# Mutations at the interface of a helical minibinder

Target sequence: MHKLTVRSIALTAGAIAALTACADPISGVAQDDPPSPEQVGELFDTWNETLATGDPEAVADLYAPDAVLLPTVSNEVRTDRAGIVDYFTGFLPSKPSAVIEQSVVNVLDADSAIDTGVYRFTMNKPEGQEVVDARYTFVYEKRDGKWLIVNHHSSEMPES

Starting binder sequence: SEEERRREEIEKVYELLEKIYEENPGSITKGFLEQPRARRYFKKALKLLEKYEENGGKISEIDFRRLLIYREQLIYLLQ

Backbone model:
């Protein structure tokens, strides 16, 4: 059996597995199936990747207009878009990124899910990289076909 | 230069993905891509490497940071 190298696979860009889901969309069904736990995990990936933009407005766009943010490094609960933008305006200059250490997903129904666990942030400070472990909860709700964060709690580990 | 540093980091990503892709008896990577999270980040990293190669070995700052995010997730899952 021939072994493909990762570089040779990358060089075949545009080799779309036309996995056409030639499966036509299910016949006009008005309701969607519940997300899989993996699909909920992709919502975190989007949030984490959006931090890399350095744009607090882009991050805030992932939150519902009525979302509540309880951020790790601020004493203030953020209850509107302006507060969420303010938090990320202060947070994003450190170029934060997170690694999920634990994730437990509870799919509640077709339009709601909870992702709870532990993530580790790496942040760039003048004196070097700083690492912070935090416990998190993301509550997601699908609104008008779009998954939004409606609640996000993040707290440092007690021992940190 | 910054471009040289990014190329060095991208080569490290290639090396990591090669180790993961290789299936050898006794390897710490054995069965690794059977894990849904590992497979997801592997695919995401590979997609960015495809884009990098399509662009003649150039990568935007944002895509570079995303690639490093996937690398760190994979490193963590290998522990």
């Amino acid at each position: 059996m021939h072994k493909l190298t990762v570089r040779s696979i990358a060089l075949t860009a545009g080799a779309i597995a036309a996995l056409t889901a030639c499966a036509d969309p299910i016949s006009g069904v008005a309701q969607d199936d519940p997300p899989s736990p993996e699909q909920v995990g992709e919502l975190f990936d989007t949030w984490n990747e959006t931090l890399a933009t350095g744009d607090p407005e882009a991050v805030a766009d992932l939150y519902a207009p009525d979302a509540v943010l309880l951020p790790t490094v601020s004493n203030e609960v953020r209850t509107d878009r302006a507060g969420i933008v303010d938090y990320f305006t202060g947070f994003l200059p450190s170029k934060p990124s997170a690694v999920i250490e634990q994730s437990v997903v509870n799919v509640l129904d077709a339009d709601s899910a909870i992702d709870t666990g532990v993530y580790r942030f790496t942040m760039n400070k003048p004196e070097g990289q700083e690492v912070v472990d935090a416990r998190y909860t993301f509550v997601y709700e699908k609104r008008d076909g779009k998954w939004l964060i409606v609640n996000h709690h993040s707290s440092e580990m007690p021992e940190s | 230069s910054e471009e040289e540093r990014r190329r060095e980091e991208i080569e490290k990503v290639y090396e990591l993905l090669e180790k993961i892709y290789e299936e050898n008896p006794g390897s710490i990577t054995k069965g690794f891509l059977e894990q849904p999270r590992a497979r997801r980040y592997f695919k995401k990293a590979l997609k960015l490497l495809e884009k990098y190669e399509e662009n003649g070995g150039k990568i935007s700052e944002i895509d570079f940071r995303r690639l490093l995010i996937y690398r760190e997730q994979l490193i963590y899952l290998l522990q």

The target is an Actinomycetes protein containing a calcium/calmodulin-dependent protein kinase II association domain. Its binding site spans a largely nonpolar N-terminal segment, a helix bearing Glu38, Glu42, Asp45 and Glu49, and a strand from Ser97 to Glu101. In the 79-residue starting binder, helix 1 meets the N-terminal segment, helix 2 reaches all three regions, and helix 3 lies along the acidic helix and the strand.

All structures and binding effects described here, however plausible, are computed predictions and have not been measured. Each round mutates the binder and is compared with the reference, the best design so far. Target residues are always identified as such.

## Helix 3 at the target's strand and loop

Round 1 puts asparagine in place of Gln73, which touches target Val99 and hydrogen-bonds to the backbone of target Ile100. The predicted gain is large, and this design becomes the reference. Asn73 keeps both contacts and adds a hydrogen bond to the backbone of target Ala98, suggesting that the shorter amide fits the strand better. Elsewhere, Glu61 gains a salt bridge to target Lys95, and Ile62 meets target Ala52.

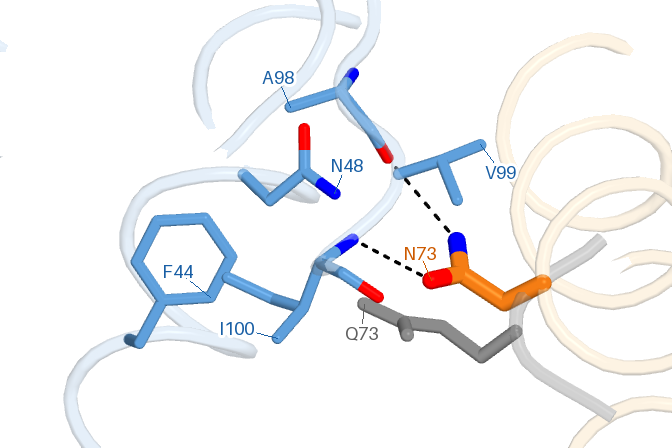
Asparagine (orange) in place of Gln73 (gray), with target residues including Ala98, Val99 and Ile100 in blue. Here and below, any dashes link polar atoms that lie close in one sampled model; some don't hold up in repeat predictions, and the text doesn't count them.

Round 2 tests methionine in place of Arg65, which rests against target Ala52 and Lys95 and hydrogen-bonds to the target backbone at Ala52, Lys95 and Pro96. The mutation is predicted to be deleterious. Met65 retains only the contact with target Ala52. The lost hydrogen bonds probably outweigh a new salt bridge between Arg66 and target Glu49.

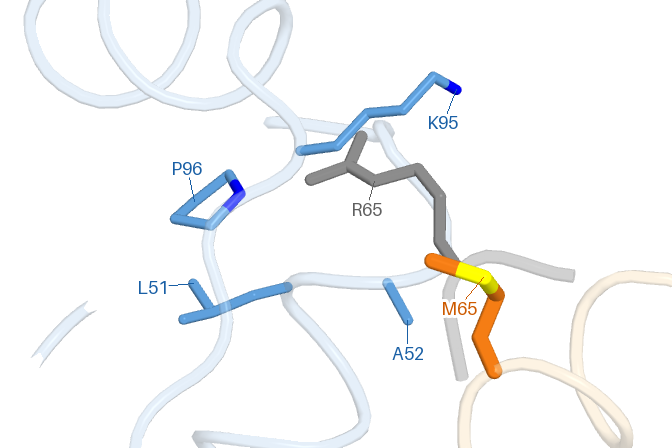
Methionine in place of Arg65, with target Ala52, Lys95 and Pro96.

Round 3 puts aspartate in place of the same backbone-bonded Arg65. The modelled interface deteriorates sharply. Asp65 only grazes target Ala52, and a short, negative side chain is presumably a poor partner for backbone carbonyls.

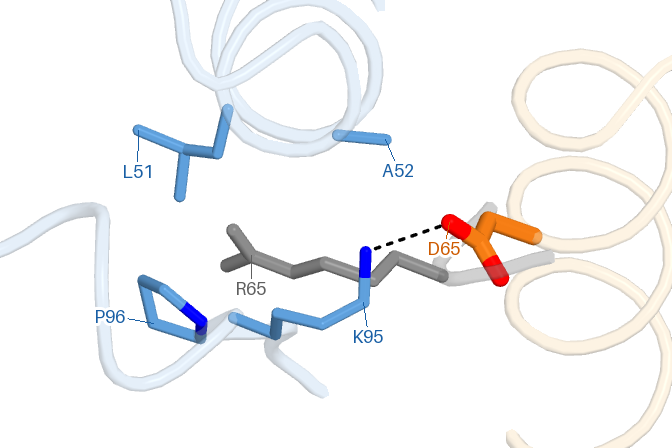
Aspartate in place of Arg65, with target Ala52, Lys95 and Pro96.

With valine in place of Arg65, round 4 is predicted to bind far worse. Val65 touches target Ala52, but the binder shifts and Glu61 loses its salt bridge to target Lys95. All three replacements forfeit the backbone hydrogen bonds and the contact between Ile62 and target Ala52, so arginine's reach and donor groups appear to secure this region.

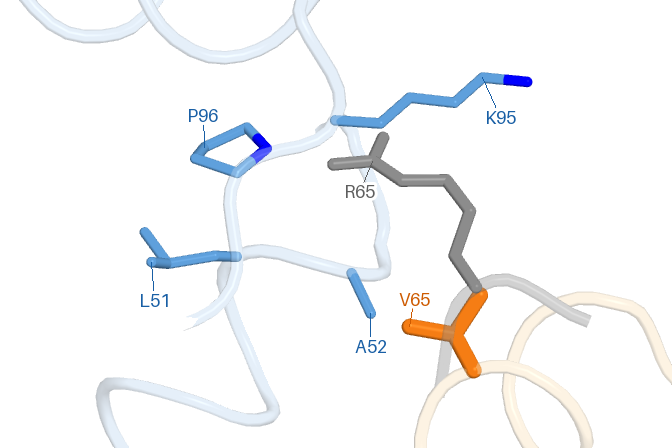
Valine in place of Arg65, with target Ala52, Lys95 and Pro96.

## The target's N-terminal segment and strand end

Round 5 introduces valine in place of Leu17, which has no consistent target contact in the reference. The mutation is predicted to be neutral and is not kept. The binder repositions, with Val17 against target Ile9 and Glu11 hydrogen-bonded to target His2, for no evident net benefit.

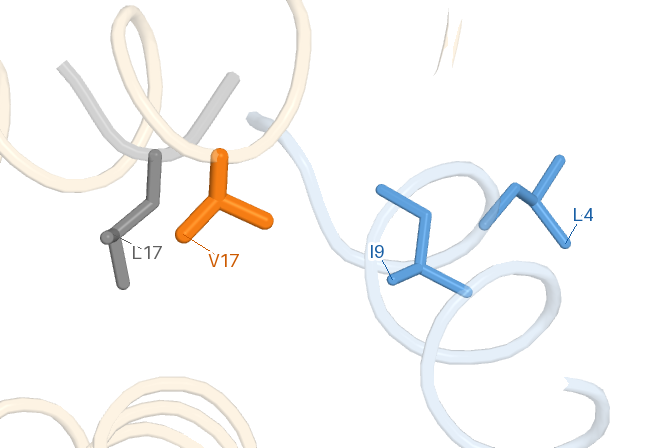
Valine in place of Leu17, with target Leu4 and Ile9.

Round 6 puts lysine in place of Tyr76, whose side chain lies against target Val99 and Glu101. The result is a predicted loss. Lys76 touches both residues and even forms a salt bridge with target Glu101. An exposed ion pair may be worth less here than the broad surface of an aromatic ring.

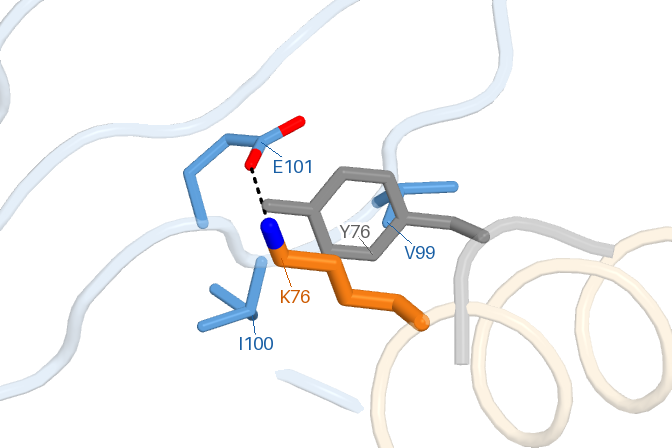
Lysine in place of Tyr76, with target Val99, Ile100 and Glu101.

Round 7 tests leucine in place of Phe42, which lacks a stable target partner. Predicted binding is essentially unchanged, and the reference stands. Leu42 reaches target Leu19 while Leu46 leaves target Ile9, possibly an even exchange of nonpolar contacts.

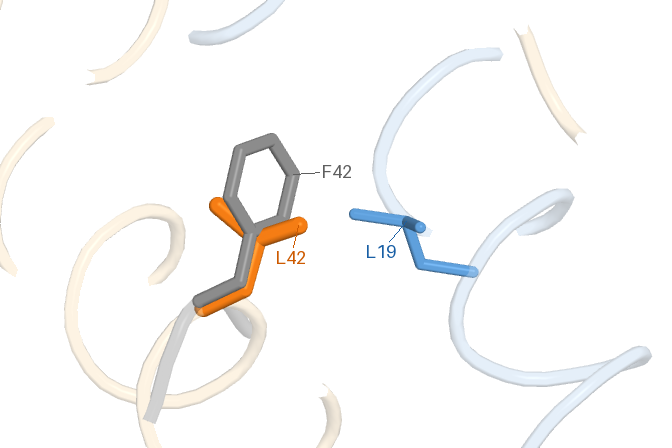
Leucine in place of Phe42, with target Leu19 and the old binder superimposed on the new pose.

Round 8 has lysine in place of Glu22, which only brushes target Lys3. By the model, this design is about as likely to bind, and it is not retained. Lys22 finds no lasting partner. The binder shifts, gaining contacts such as a salt bridge from Arg40 to target Glu38 but separating Leu46 from target Ile9, and these changes may cancel.

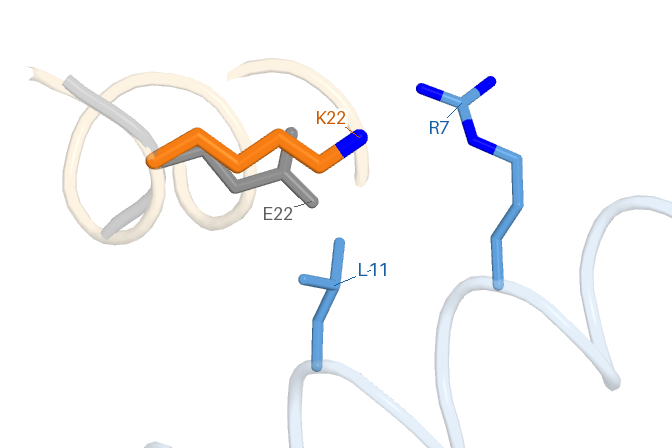
Lysine in place of Glu22, with target Arg7 and Leu11 and the old binder superimposed on the new pose.

## The acidic helix and its surroundings

Round 9 puts glutamate in place of Arg40, which touches target Glu42 and forms a salt bridge with target Asp45. The design is predicted to bind worse. Glu40 loses that bridge and brings a negative charge close to target Glu42. Arg37 now pairs with target Asp45, but apparently cannot offset the charge reversal.

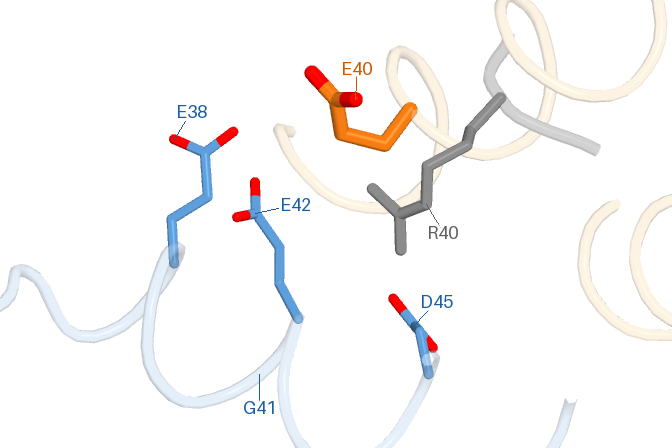
Glutamate in place of Arg40, with target Glu38, Glu42 and Asp45.

Round 10 introduces tryptophan in place of Arg39, a residue without persistent target contacts. The predicted effect is neutral, and arginine stays. Trp39 settles against target Ala13, whose small side chain perhaps offers too little surface to matter.

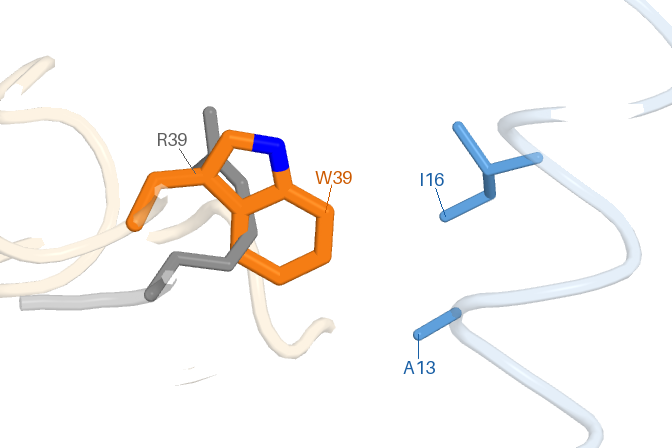
Tryptophan in place of Arg39, with target Ala13 and Ile16.

Round 11 tests lysine in place of Glu72, which makes marginal contact with target Val99. The modelled interface deteriorates. Lys72 hydrogen-bonds to target Ser97 and lies against target Val99, while the binder moves. These added contacts do not explain the loss.

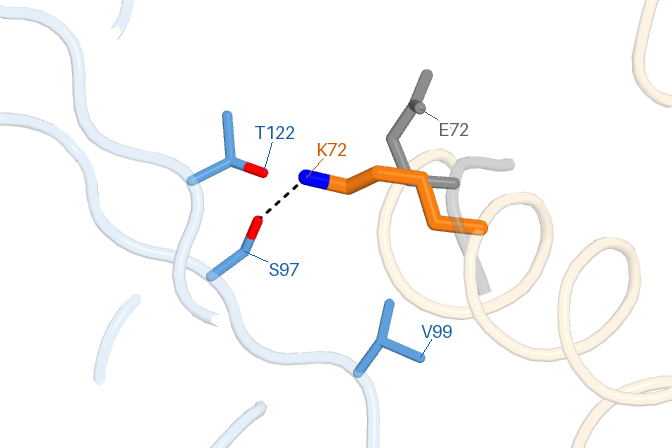
Lysine in place of Glu72, with target Ser97, Val99 and Thr122.

Round 12 puts isoleucine in place of Arg66, which leans on target Glu49 without forming a salt bridge. The mutation is predicted to be beneficial and joins Asn73 in the reference. Ile66 preserves the contact, although Leu46 loses touch with target Ile9. Position 66 seems to contribute mainly packing, which a less flexible, nonpolar side chain may supply at lower cost.

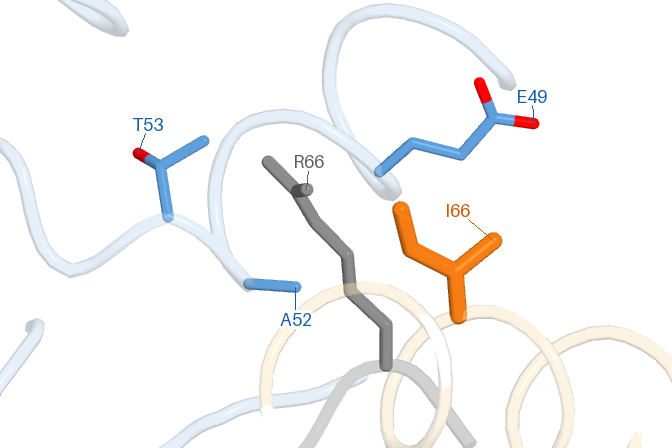
Isoleucine in place of Arg66, with target Glu49, Ala52 and Thr53.

## Helix 1 near target Val6

Round 13 combines glutamine in place of Tyr14 with alanine in place of Leu17. In the current reference, Tyr14 covers target Val6, Arg7 and Ala10, and Leu17 touches target Val6. The pair is predicted to bind better, and both mutations are carried forward.

Gln14 keeps only target Val6, and Ala17 skims target Ile9. The binder shifts so that Tyr21 hydrogen-bonds to target Thr12 and Arg40 meets target Gly41, while Tyr41 leaves target Asp45 and Glu18 leaves target Thr5. Smaller side chains may let helix 1 seat differently, but neither mutation can be credited alone.

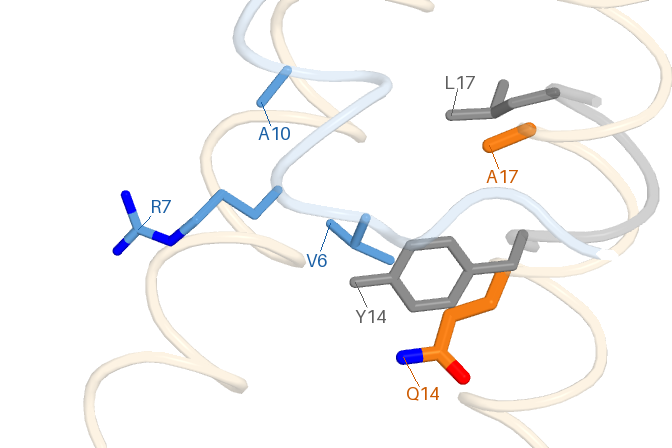
Glutamine in place of Tyr14 and alanine in place of Leu17, with target Val6, Arg7 and Ala10.

## Helix 3 along the acidic helix

Round 14 tests phenylalanine in place of Tyr70, which both rests on target Glu49 and hydrogen-bonds to it. A large predicted loss follows. Phe70 keeps the packing but lacks the hydroxyl, making the missing hydrogen bond the likely cause. A restored bond between Tyr41 and target Asp45 does not compensate.

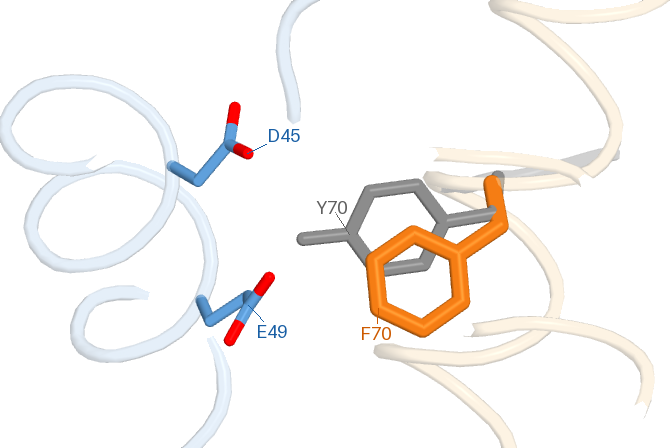
Phenylalanine in place of Tyr70, with target Asp45 and Glu49.

Round 15 puts valine in place of Ile62, which contacts target Ala52 and Thr53. The modelled interface fares about the same, and isoleucine remains. Val62 reaches only target Ala52, suggesting that the contact with target Thr53 adds little.

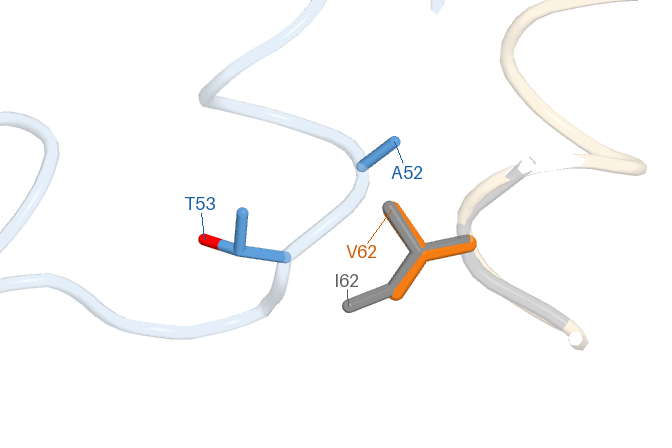
Valine in place of Ile62, with target Ala52 and Thr53.

Round 16 combines tyrosine in place of Glu53, a helix 2 residue touching target Val6, with lysine in place of Ile69, which sits against target Asn48 and Ser97. By the model, the design is far less likely to bind. Its placement on the target is too uncertain for new contacts to be read. Burying a charge at position 69 could be costly, but the two effects cannot be separated.

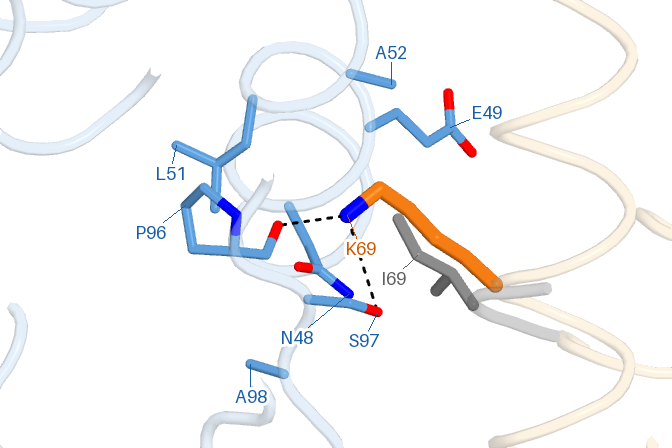
Lysine in place of Ile69, with target residues including Asn48, Ala52 and Ser97.

## Side chains of helices 1 and 2

Round 17 pairs histidine in place of Arg40 with valine in place of Glu53. Arg40 touches target Gly41 and Glu42 and bridges to target Asp45, while Glu53 touches target Val6. The combination is predicted to be strongly deleterious. His40 still meets target Glu42 but trades the salt bridge for a hydrogen bond, and Val53 has no regular contact. The binder shifts, breaking the bond from Tyr21 to target Thr12. Loss of positive charge would agree with round 9, although position 53 may also contribute.

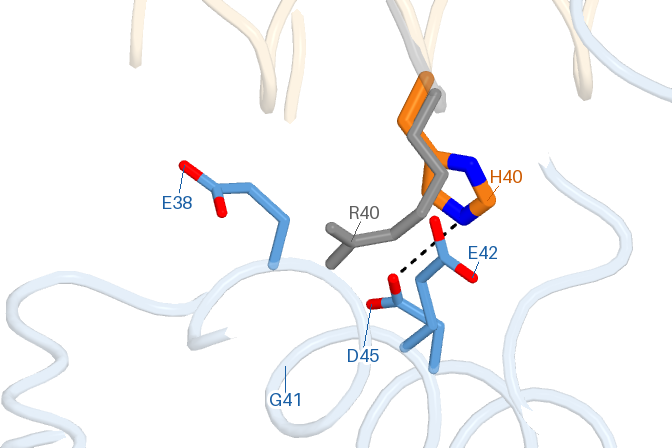
Histidine in place of Arg40, with target Gly41, Glu42 and Asp45.

Round 18 introduces threonine in place of Val13, which does not consistently engage the target. The mutation is predicted to be neutral and is not adopted. Thr13 is likewise unengaged, and new contacts from Arg39 and Lys43 to target Ile16 and Ala17, respectively, appear to matter little.

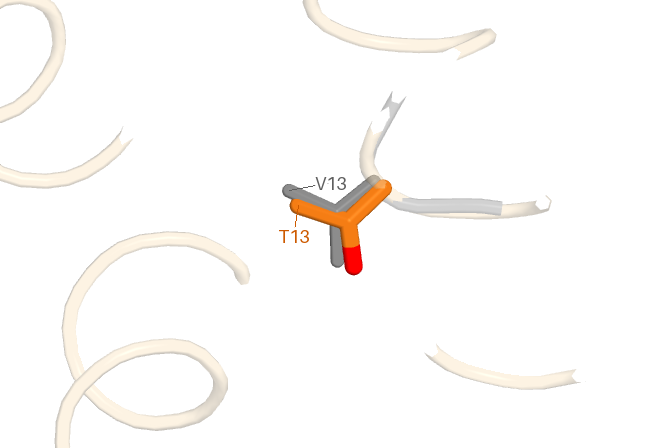
Threonine in place of Val13, with no target residue near enough to show.

Round 19 puts arginine in place of Pro36, which abuts target Glu38. The modelled interface deteriorates greatly. Arg36 keeps that contact and adds a salt bridge to it, and Tyr41 regains target Asp45. However, Arg40 loses its packing with target Gly41, as does Lys44 with target Asp45. Proline's rigid backbone may help position helix 2 in a way that an extra charge pair cannot replace.

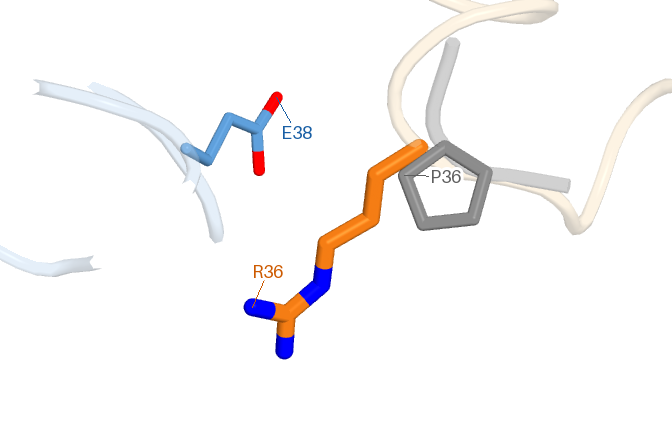
Arginine in place of Pro36, with target Glu38.

## The interface as a whole

The best design overall is that of round 13, with glutamine in place of Tyr14, alanine in place of Leu17, isoleucine in place of Arg66 and asparagine in place of Gln73. It is predicted to bind far better than the starting binder, and its interface is modelled with confidence.

Final binder sequence: SEEERRREEIEKVQELAEKIYEENPGSITKGFLEQPRARRYFKKALKLLEKYEENGGKISEIDFRILLIYRENLIYLLQ

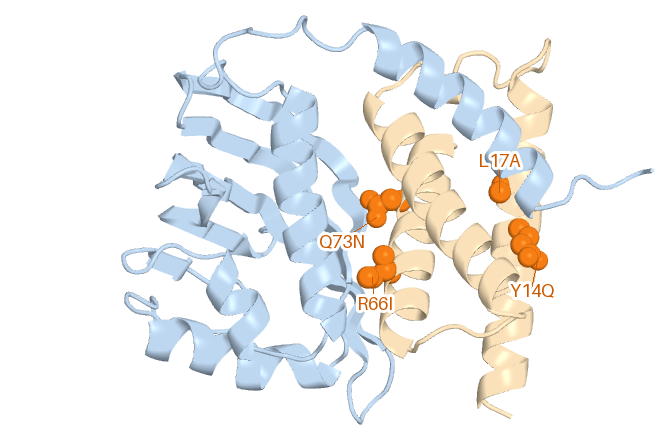
The final complex, with the target in pale blue, the binder in pale orange and the side chains that differ from the start as orange spheres.

Against this target, the predictions favor well-placed hydrogen bonds from helix 3: a short amide at position 73 for the target backbone at Ala98 and Ile100, arginine at 65 for the target backbone at Ala52 and Pro96, and a tyrosine hydroxyl at 70 for target Glu49. Around these, they favor packing by isoleucine at 66 and tyrosine at 76, while position 62 accepts isoleucine or valine. Helix 2 is best served by proline at 36 and a positive arginine at 40, facing target Asp45. Isoleucine at 69 and smaller residues at 14 and 17 also appear favorable, though that evidence comes from paired mutations.

The predictions disfavor removing the hydrogen-bond donors at 65 or 70 and turning a negative charge toward the acidic helix at 40. They also argue against adding positive charge simply because the site is acidic: arginine at 36 and lysine at 72 or 76 each make a new polar contact, yet each is predicted to bind worse.